# Substitutions in a nanobody against an acetolactate synthase subunit

The target is the acetolactate synthase small subunit from Paenibacillus whitsoniae.

Target sequence: MKYEPESAITQLILDKALLIKIRLESAKRAEIQSLIDTFRCSVIDVGPSSIIVQIVGNSEKNDAFLQLIRSYGILEVTRTGETAMNRG

Starting nanobody, numbered sequentially along the chain: QVQLQESGGGSVQAGGSLRLSCVASGSTSNIKKMDWYRQAPGKQRELVAGISSGGTTNYGDFVKGRFTISRDNAKNTVYLQMDSLKPEDTAVYYCAAIQASRDKPPKLYWGHGTQVTVSS

Predicted complex (target, then binder):
């Protein structure tokens, strides 16, 4: 026998937070910043050759961001657990 | 949903020019950024140029000075003028759009791509 979640909830927000360390070449700064702004990331740390951002969202948003920044160099990624709340 | 259709690709001799167009259709409100990416066989997809809804542009470091991106917001169309083309510019060029609003998380859409071939 298996238990399934109660389906009375009409919509569920399911978010994951990622910390991503991205290689930061000065020539690429504007490209990376444009993506950070577009995806509403929080900048956590700015080093001489890297930037750490936090992105929070569903898998579609987070995967799209990762897809677009991959060519710059992803140095580290850390994932947190899921966060969920019913839509109001 | 947003649908993107590229056009303007083709074959050209080195030193020549091409102009690519990408038309967005469907539910096109709140497109915040439209970009051109390219991918040659065996290589990663890389940014060529991008333009925000406010008109701010950015370019991949390899194409600065040779290509110009522009946008017609009324037509939801982005253009890429490519001048001084080189054989290494040969690739499939893809249009991308990022749709986002205060109330909607960012969502990425891709076009089907258009082939650009530059022969020496």
């Amino acid at each position: 026998m298996k238990y399934e979640p109660e389906s009375a909830i009409t919509q569920l927000i399911l978010d994951k937070a990622l910390l991503i360390k991205i290689r930061l070449e000065s020539a690429k700064r504007a490209e990376i910043q444009s993506l950070i702004d577009t995806f509403r990331c929080s900048v956590i740390d700015v080093g001489p050759s890297s930037i750490i951002v936090q992105i929070v969202g569903n898998s579609e948003k987070n995967d799209a961001f990762l897809q677009l920044i991959r060519s710059y160099g992803i140095l580290e990624v850390t994932r947190t657990g899921e966060t969920a709340m019913n839509r109001g | 949903q947003v649908q993107l259709q590229e056009s303007g690709g083709g074959s050209v001799q080195a030193g020549g020019s091409l102009r690519l167009s990408c038309v967005a259709s469907g539910s096109t409100s709140n497109i915040k950024k439209m970009d051109w990416y390219r991918q040659a066989p065996g290589k990663q997809r890389e940014l060529v140029a991008g333009i925000s809804s406010g008109g701010t542009t950015n370019y991949g470091d390899f194409v600065k000075g040779r290509f110009t991106i522009s946008r017609d917001n009324a037509k939801n169309t982005v253009y890429l003028q490519m001048d001084s083309l080189k054989p290494e510019d040969t690739a499939v060029y893809y249009c991308a759009a990022i749709q986002a609003s205060r109330d909607k998380p960012p969502k990425l859409y891709w076009g089907h791509g258009t082939q650009v071939t530059v022969s020496s």

All structures and binding outcomes here are computed predictions, and none has been checked by experiment.

## The CDR3 and CDR1 loops

The first step substitutes K to V at position 104, in the binder's CDR3, which seems not to matter for predicted binding. K104 only grazes target R40, and valine makes no lasting contact, so there is probably little to lose or gain. The starting design is retained.

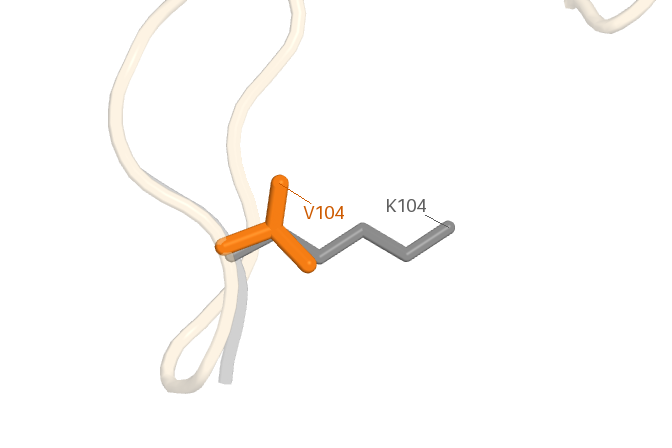
K to V at position 104, with the old side chain gray and the new one orange; target residues, blue in close-ups, are too distant to appear here. In every panel, a dashed line is a polar contact in that particular model; only those that persist from model to model count as bonds in the text.

With I to G at position 98, also in CDR3, one would expect much weaker binding than from the starting design. I98 rests against target T38 and F39, whereas the glycine variant cannot be placed reliably on the target. Removing the side chain probably takes away a hydrophobic support and may loosen the loop. I98 stays.

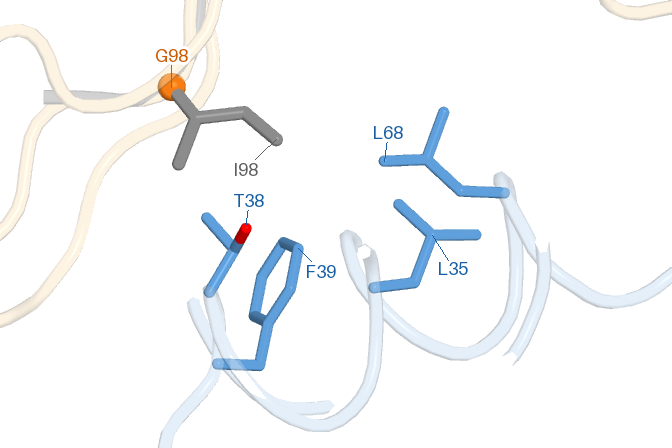
I to G at position 98, laid onto the earlier pose, with target L35, T38, F39 and L68.

The next step combines K to H at position 32, in CDR1, with P to E at position 106, in CDR3. The predicted change in binding is a large increase. Position 32 has no steady contact with the target before or after. E106 keeps proline's packing against target F39 and K61 and adds salt bridges to target R40 and K61, placing a negative charge beside basic neighbors.

Elsewhere, binder K33 and N58 gain hydrogen bonds to target S34, and K33 settles against target T38. The contacts suggest a role for glutamate, but this step cannot separate the two substitutions. Both are carried forward in the best design so far.

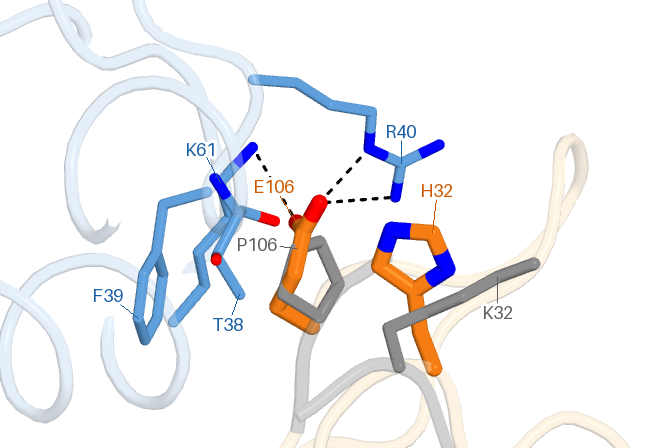
P to E at position 106 and K to H at position 32, with target T38, F39, R40 and K61.

## CDR2 and the target surface from S34 to R40

The substitution N to D at position 58, in the binder's CDR2, seems to hurt predicted binding badly. Asparagine forms a hydrogen bond to target S34. With aspartate, the nanobody adopts a different pose, in which D58 lies against target R70 and S71, making a salt bridge to the former and a hydrogen bond to the latter. The added charge may favor this other arrangement, so a new salt bridge need not mean a better interface. The substitution is dropped.

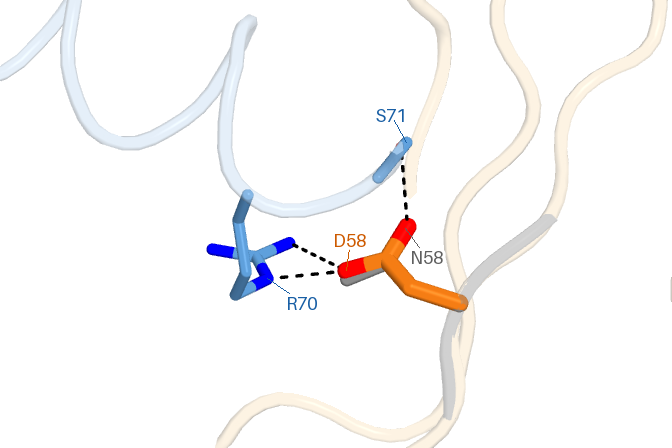
N to D at position 58, with the old binder laid onto the new pose beside target R70 and S71.

Pairing K to S at position 33 with E to F at position 106 gives a variant expected to bind far more weakly than the best design so far. No dependable pose emerges. Serine is probably too short to replace K33 against target S34 and T38, and phenylalanine cannot form salt bridges to target R40 and K61. Either loss could be responsible, and neither substitution is kept.

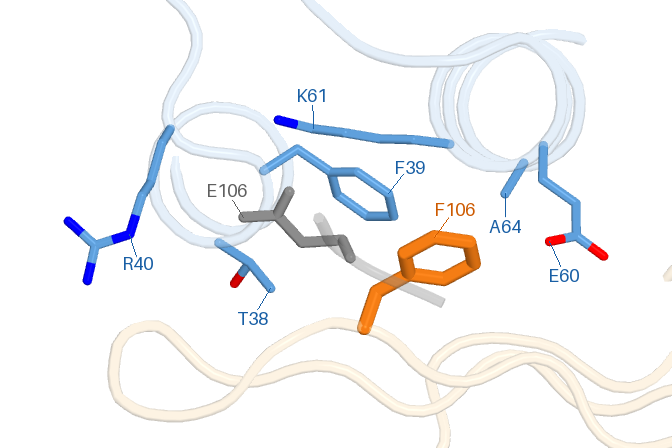
E to F at position 106, with nearby target residues including F39, R40 and K61.

For E to S at position 106 alone, the prediction is a large decrease in binding. The variant has no well-defined position on the target. Short and neutral, serine presumably supplies neither glutamate's reach toward target F39 nor its attraction to target R40 and K61. Because binder H32 is still present, this step shows that E106 matters in its own right.

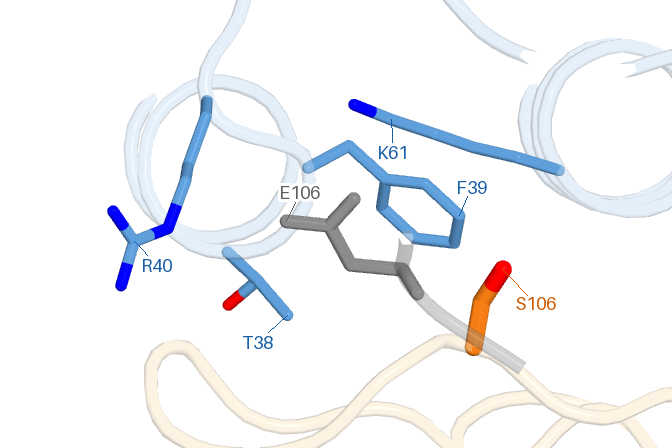
E to S at position 106, with target T38, F39, R40 and K61.

Substituting I to W at position 98 appears to damage modelled binding severely. Isoleucine's fit against target T38 and F39 gives way to an uncertain pose. Since glycine also fares poorly, the site probably needs a particular size and shape, which a broad indole ring exceeds. I98 is retained.

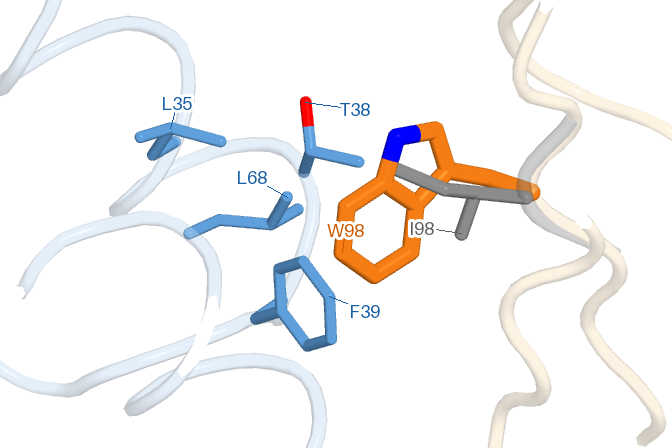
I to W at position 98, laid onto the earlier pose, with target L35, T38, F39 and L68.

After Y to N at position 59, in CDR2, one would expect a much weaker hold on the target. Both residues merely brush target E31, so the contacts do not explain the result. Tyrosine may support the nanobody's own structure, and it stays.

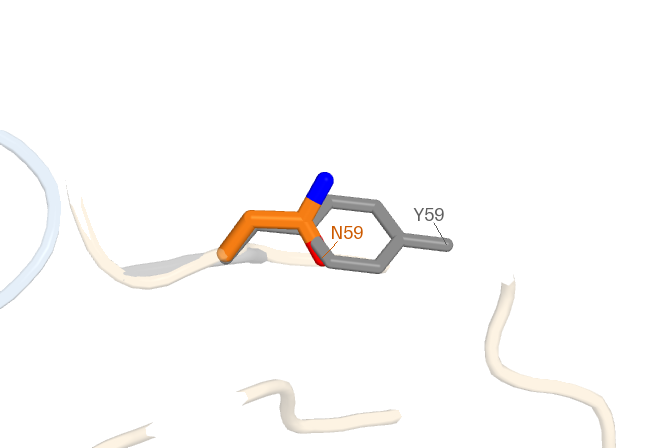
Y to N at position 59, with no target residue near enough to be drawn.

The step from E to T at position 106 brings a large fall in predicted binding. Threonine still lies against target F39 and K61, but the salt bridges to target R40 and K61 disappear. The pose shifts, binder K33 and N58 lose their hydrogen bonds to target S34, and K33 leaves target T38. These are the contacts that arrived with E106, which suggests that its charge helps align the other loops. Glutamate remains.

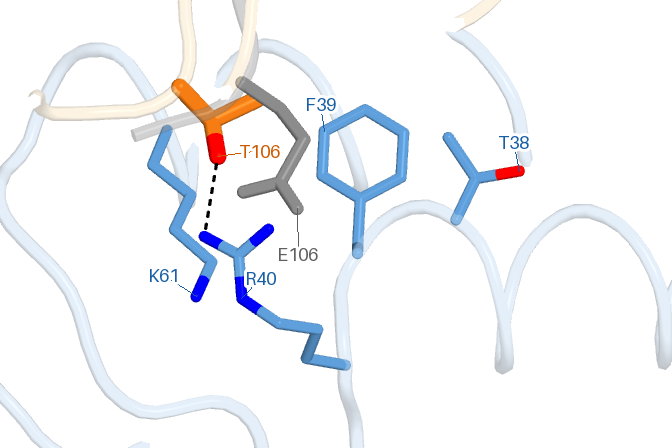
E to T at position 106, with target T38, F39, R40 and K61.

In the binder's CDR2, N to Y at position 58 seems very harmful to predicted binding. Tyrosine preserves the hydrogen bond to target S34 and adds packing along target A30, E31 and S34, while binder E106 gains packing against target R40. However, binder K33 loses its hydrogen bond to target S34, and binder D61 loses both its contact with target A27 and a backbone hydrogen bond to target E31. The bulky ring may fit only at its neighbors' expense, and it is not kept.

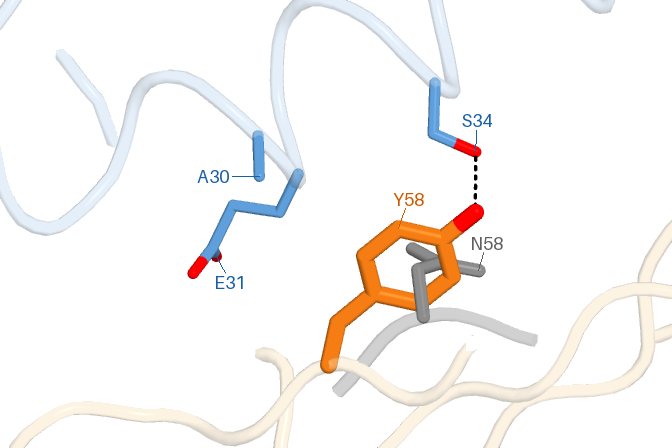
N to Y at position 58, with target A30, E31 and S34.

## CDR3 and the target helix around E60

With K to R at position 107, the nanobody is expected to bind more weakly than the best design so far. K107 forms a salt bridge to target E60, and arginine keeps that bridge while adding packing against the same residue. These contacts offer no clear reason for the decline. Lysine stays.

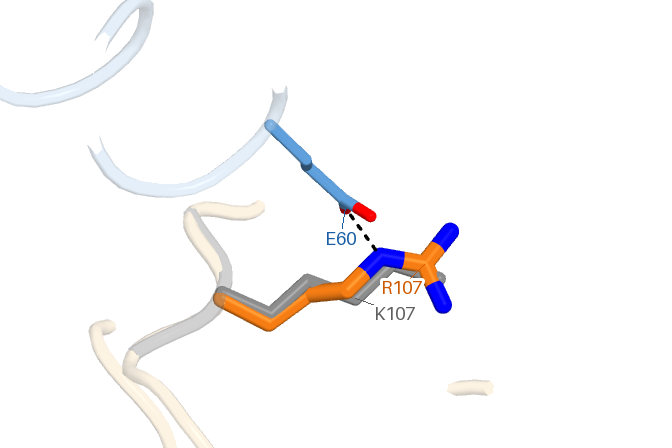
K to R at position 107, with target E60.

For K to N at position 107, computed binding decreases sharply. Asparagine is shorter than lysine and lacks the charge to pair with target E60, and the variant finds no convincing pose. The salt bridge therefore looks important, although the arginine result suggests that charge is not the whole requirement. K107 is again retained.

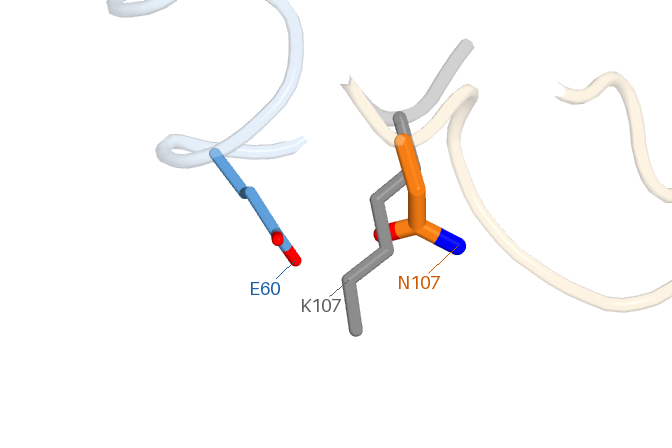
K to N at position 107, laid onto the earlier pose, with target E60.

The substitution I to F at position 98 seems to weaken predicted binding greatly. Where isoleucine nestles against target T38 and F39, phenylalanine leaves the binder's placement in doubt. Hydrophobicity alone appears insufficient: taken with glycine and tryptophan, this result points to a need for a medium-sized aliphatic side chain. I98 stays.

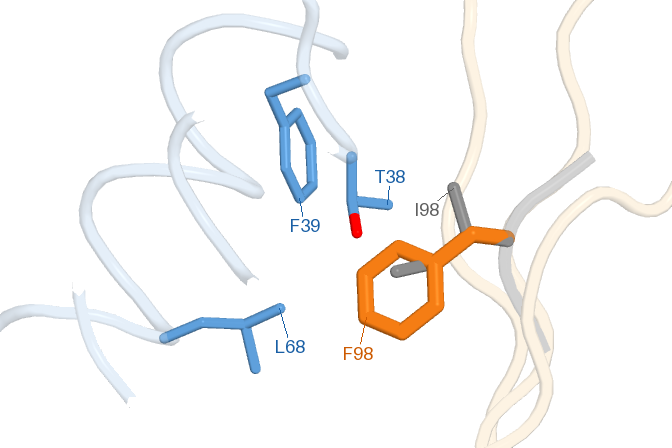
I to F at position 98, laid onto the earlier pose, with target T38, F39 and L68.

Combining E to W at position 106 with L to Y at position 108, one would expect far weaker binding. The variant cannot be positioned with confidence. Tryptophan cannot reproduce the salt bridges to target R40 and K61, and tyrosine may crowd the nonpolar patch at target A64 and L68 where leucine sits. Since replacing E106 is costly by itself, tyrosine's share is unknown. Both substitutions are discarded.

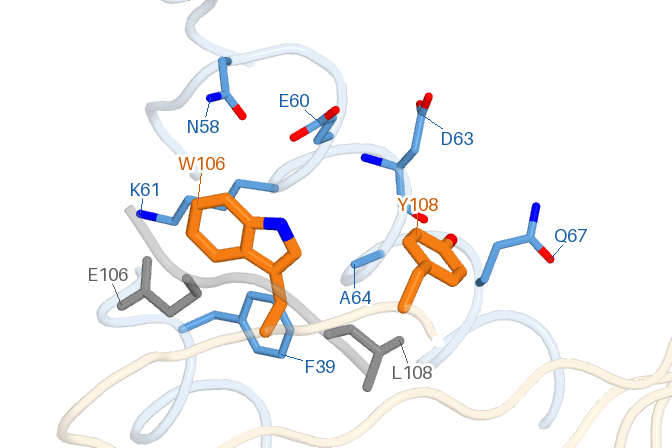
E to W at position 106 and L to Y at position 108, with target residues including F39, K61, A64 and Q67.

The next step joins K to W at position 104 with K to N at position 107, and the predicted effect is a large decrease in binding. In the best design so far, K104 makes a backbone hydrogen bond to target R40 and K107 pairs with target E60. The variant has no reliable pose. N107 alone behaves similarly, so little can be inferred about W104, and neither is kept.

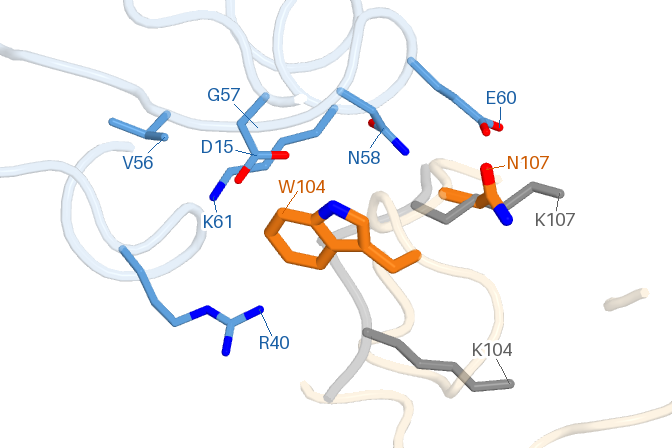
K to W at position 104 and K to N at position 107, laid onto the earlier pose, with target residues including R40, E60 and K61.

## CDR3 beside target R40 and K61

Together, A to R at position 100 and E to F at position 106 seem to hurt predicted binding. A100 only skims target R40, whereas arginine lies against it and donates a hydrogen bond to the backbone of target T38, at the price of bringing like charges together. F106 retains packing with target F39 and K61 but forms no salt bridges. Binder K33 also loses its contacts with target S34 and T38, and binder S101 loses its backbone hydrogen bond to target R40. A poorer charge match plausibly contributes, and the pair is dropped.

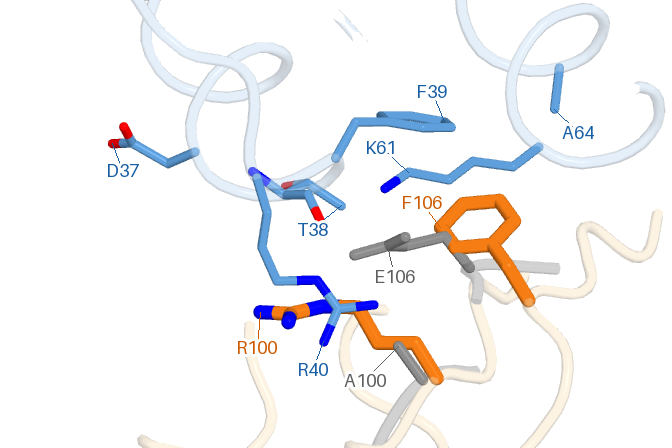
A to R at position 100 and E to F at position 106, with target residues including T38, F39, R40 and K61.

With A to S at position 100, one would expect tighter binding than from the best design so far. Serine, like alanine, makes only glancing contact with target R40, so the contacts do not account for the gain. A small polar group may suit the loop's conformation or its surroundings. S100 is carried forward with H32 and E106.

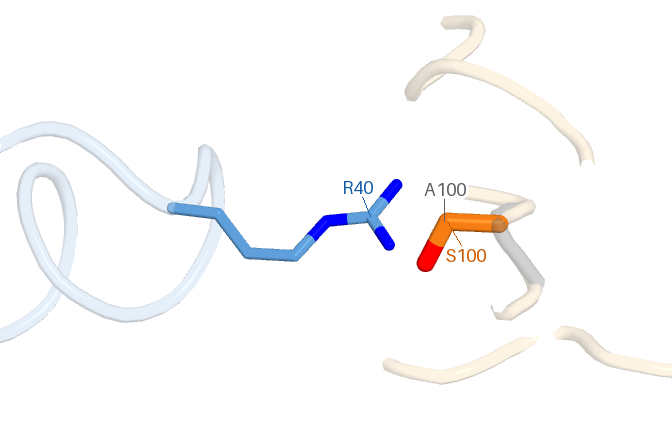
A to S at position 100, with target R40.

For P to W at position 105, essentially no change in binding is predicted. Proline touches target K61, while tryptophan spreads across the target's D15, V56, G57, N58 and K61 and forms a hydrogen bond to D15. The wider contact may be offset by losing proline's restraint on the loop. P105 is retained.

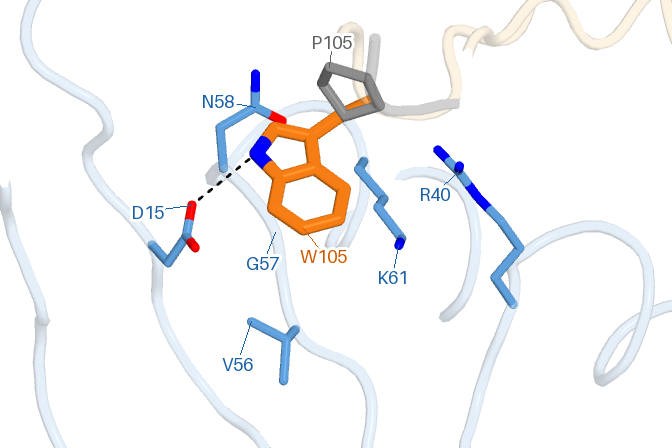
P to W at position 105, with target D15, R40, V56, G57, N58 and K61.

## CDR2 against the target helix around E31

The substitution N to I at position 58 of the binder seems to help predicted binding. Isoleucine gives up the hydrogen bond to target S34 and instead fits against target A30, E31 and S34. Tyrosine reaches the same residues but disturbs other contacts, whereas the more compact isoleucine probably covers this patch without crowding it. I58 is kept.

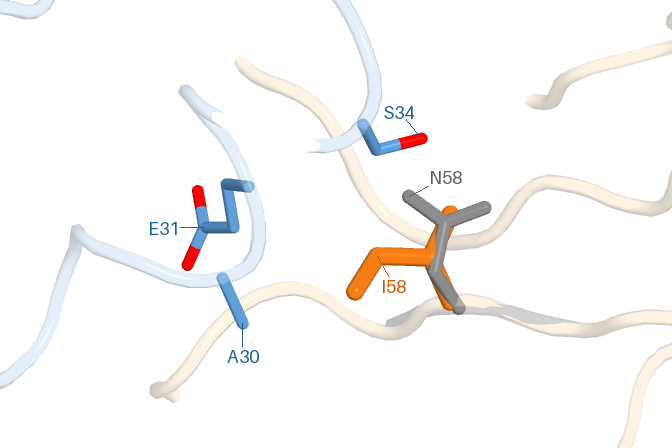
N to I at position 58, with target A30, E31 and S34.

## The whole interface

The best design overall carries H32, I58, S100 and E106. Its interface is modelled with confidence, and it is predicted to bind far better than the starting nanobody.

Final sequence: QVQLQESGGGSVQAGGSLRLSCVASGSTSNIHKMDWYRQAPGKQRELVAGISSGGTTIYGDFVKGRFTISRDNAKNTVYLQMDSLKPEDTAVYYCAAIQSSRDKPEKLYWGHGTQVTVSS

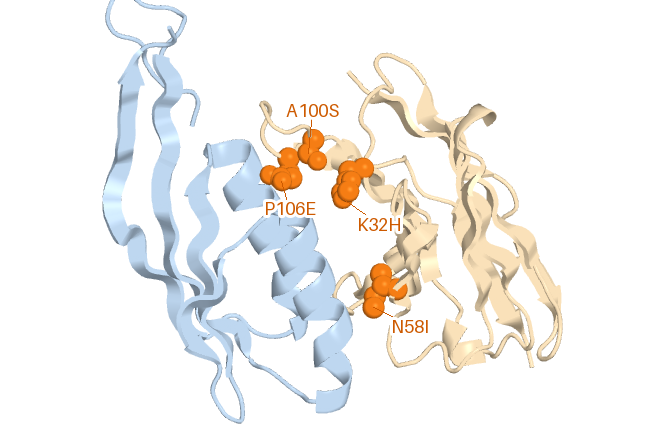
The whole final complex, with the target pale blue, the binder pale orange and side chains that differ from the start shown as orange spheres.

The predictions favor a CDR3 that matches the target's charges, with glutamate at 106 for target R40 and K61 and lysine at 107 for target E60. They favor isoleucine at 98 against target T38 and F39, isoleucine at 58 against target A30, E31 and S34, and, for less evident reasons, serine at 100 and tyrosine at 59. Other modelled contacts are not tested individually: binder Y37, L108 and W110 gather around target L68, binder D61 pairs with target K28, and binder K33 bonds to target S34.

Valine at binder position 104 and tryptophan at 105 are tolerated where tried, but bring no predicted benefit. The predictions argue against neutral residues at 106, asparagine or arginine at 107, glycine or aromatic rings at 98, and aspartate or tyrosine at 58. In general, they favor side chains that suit their own patch while leaving the neighboring contacts in place.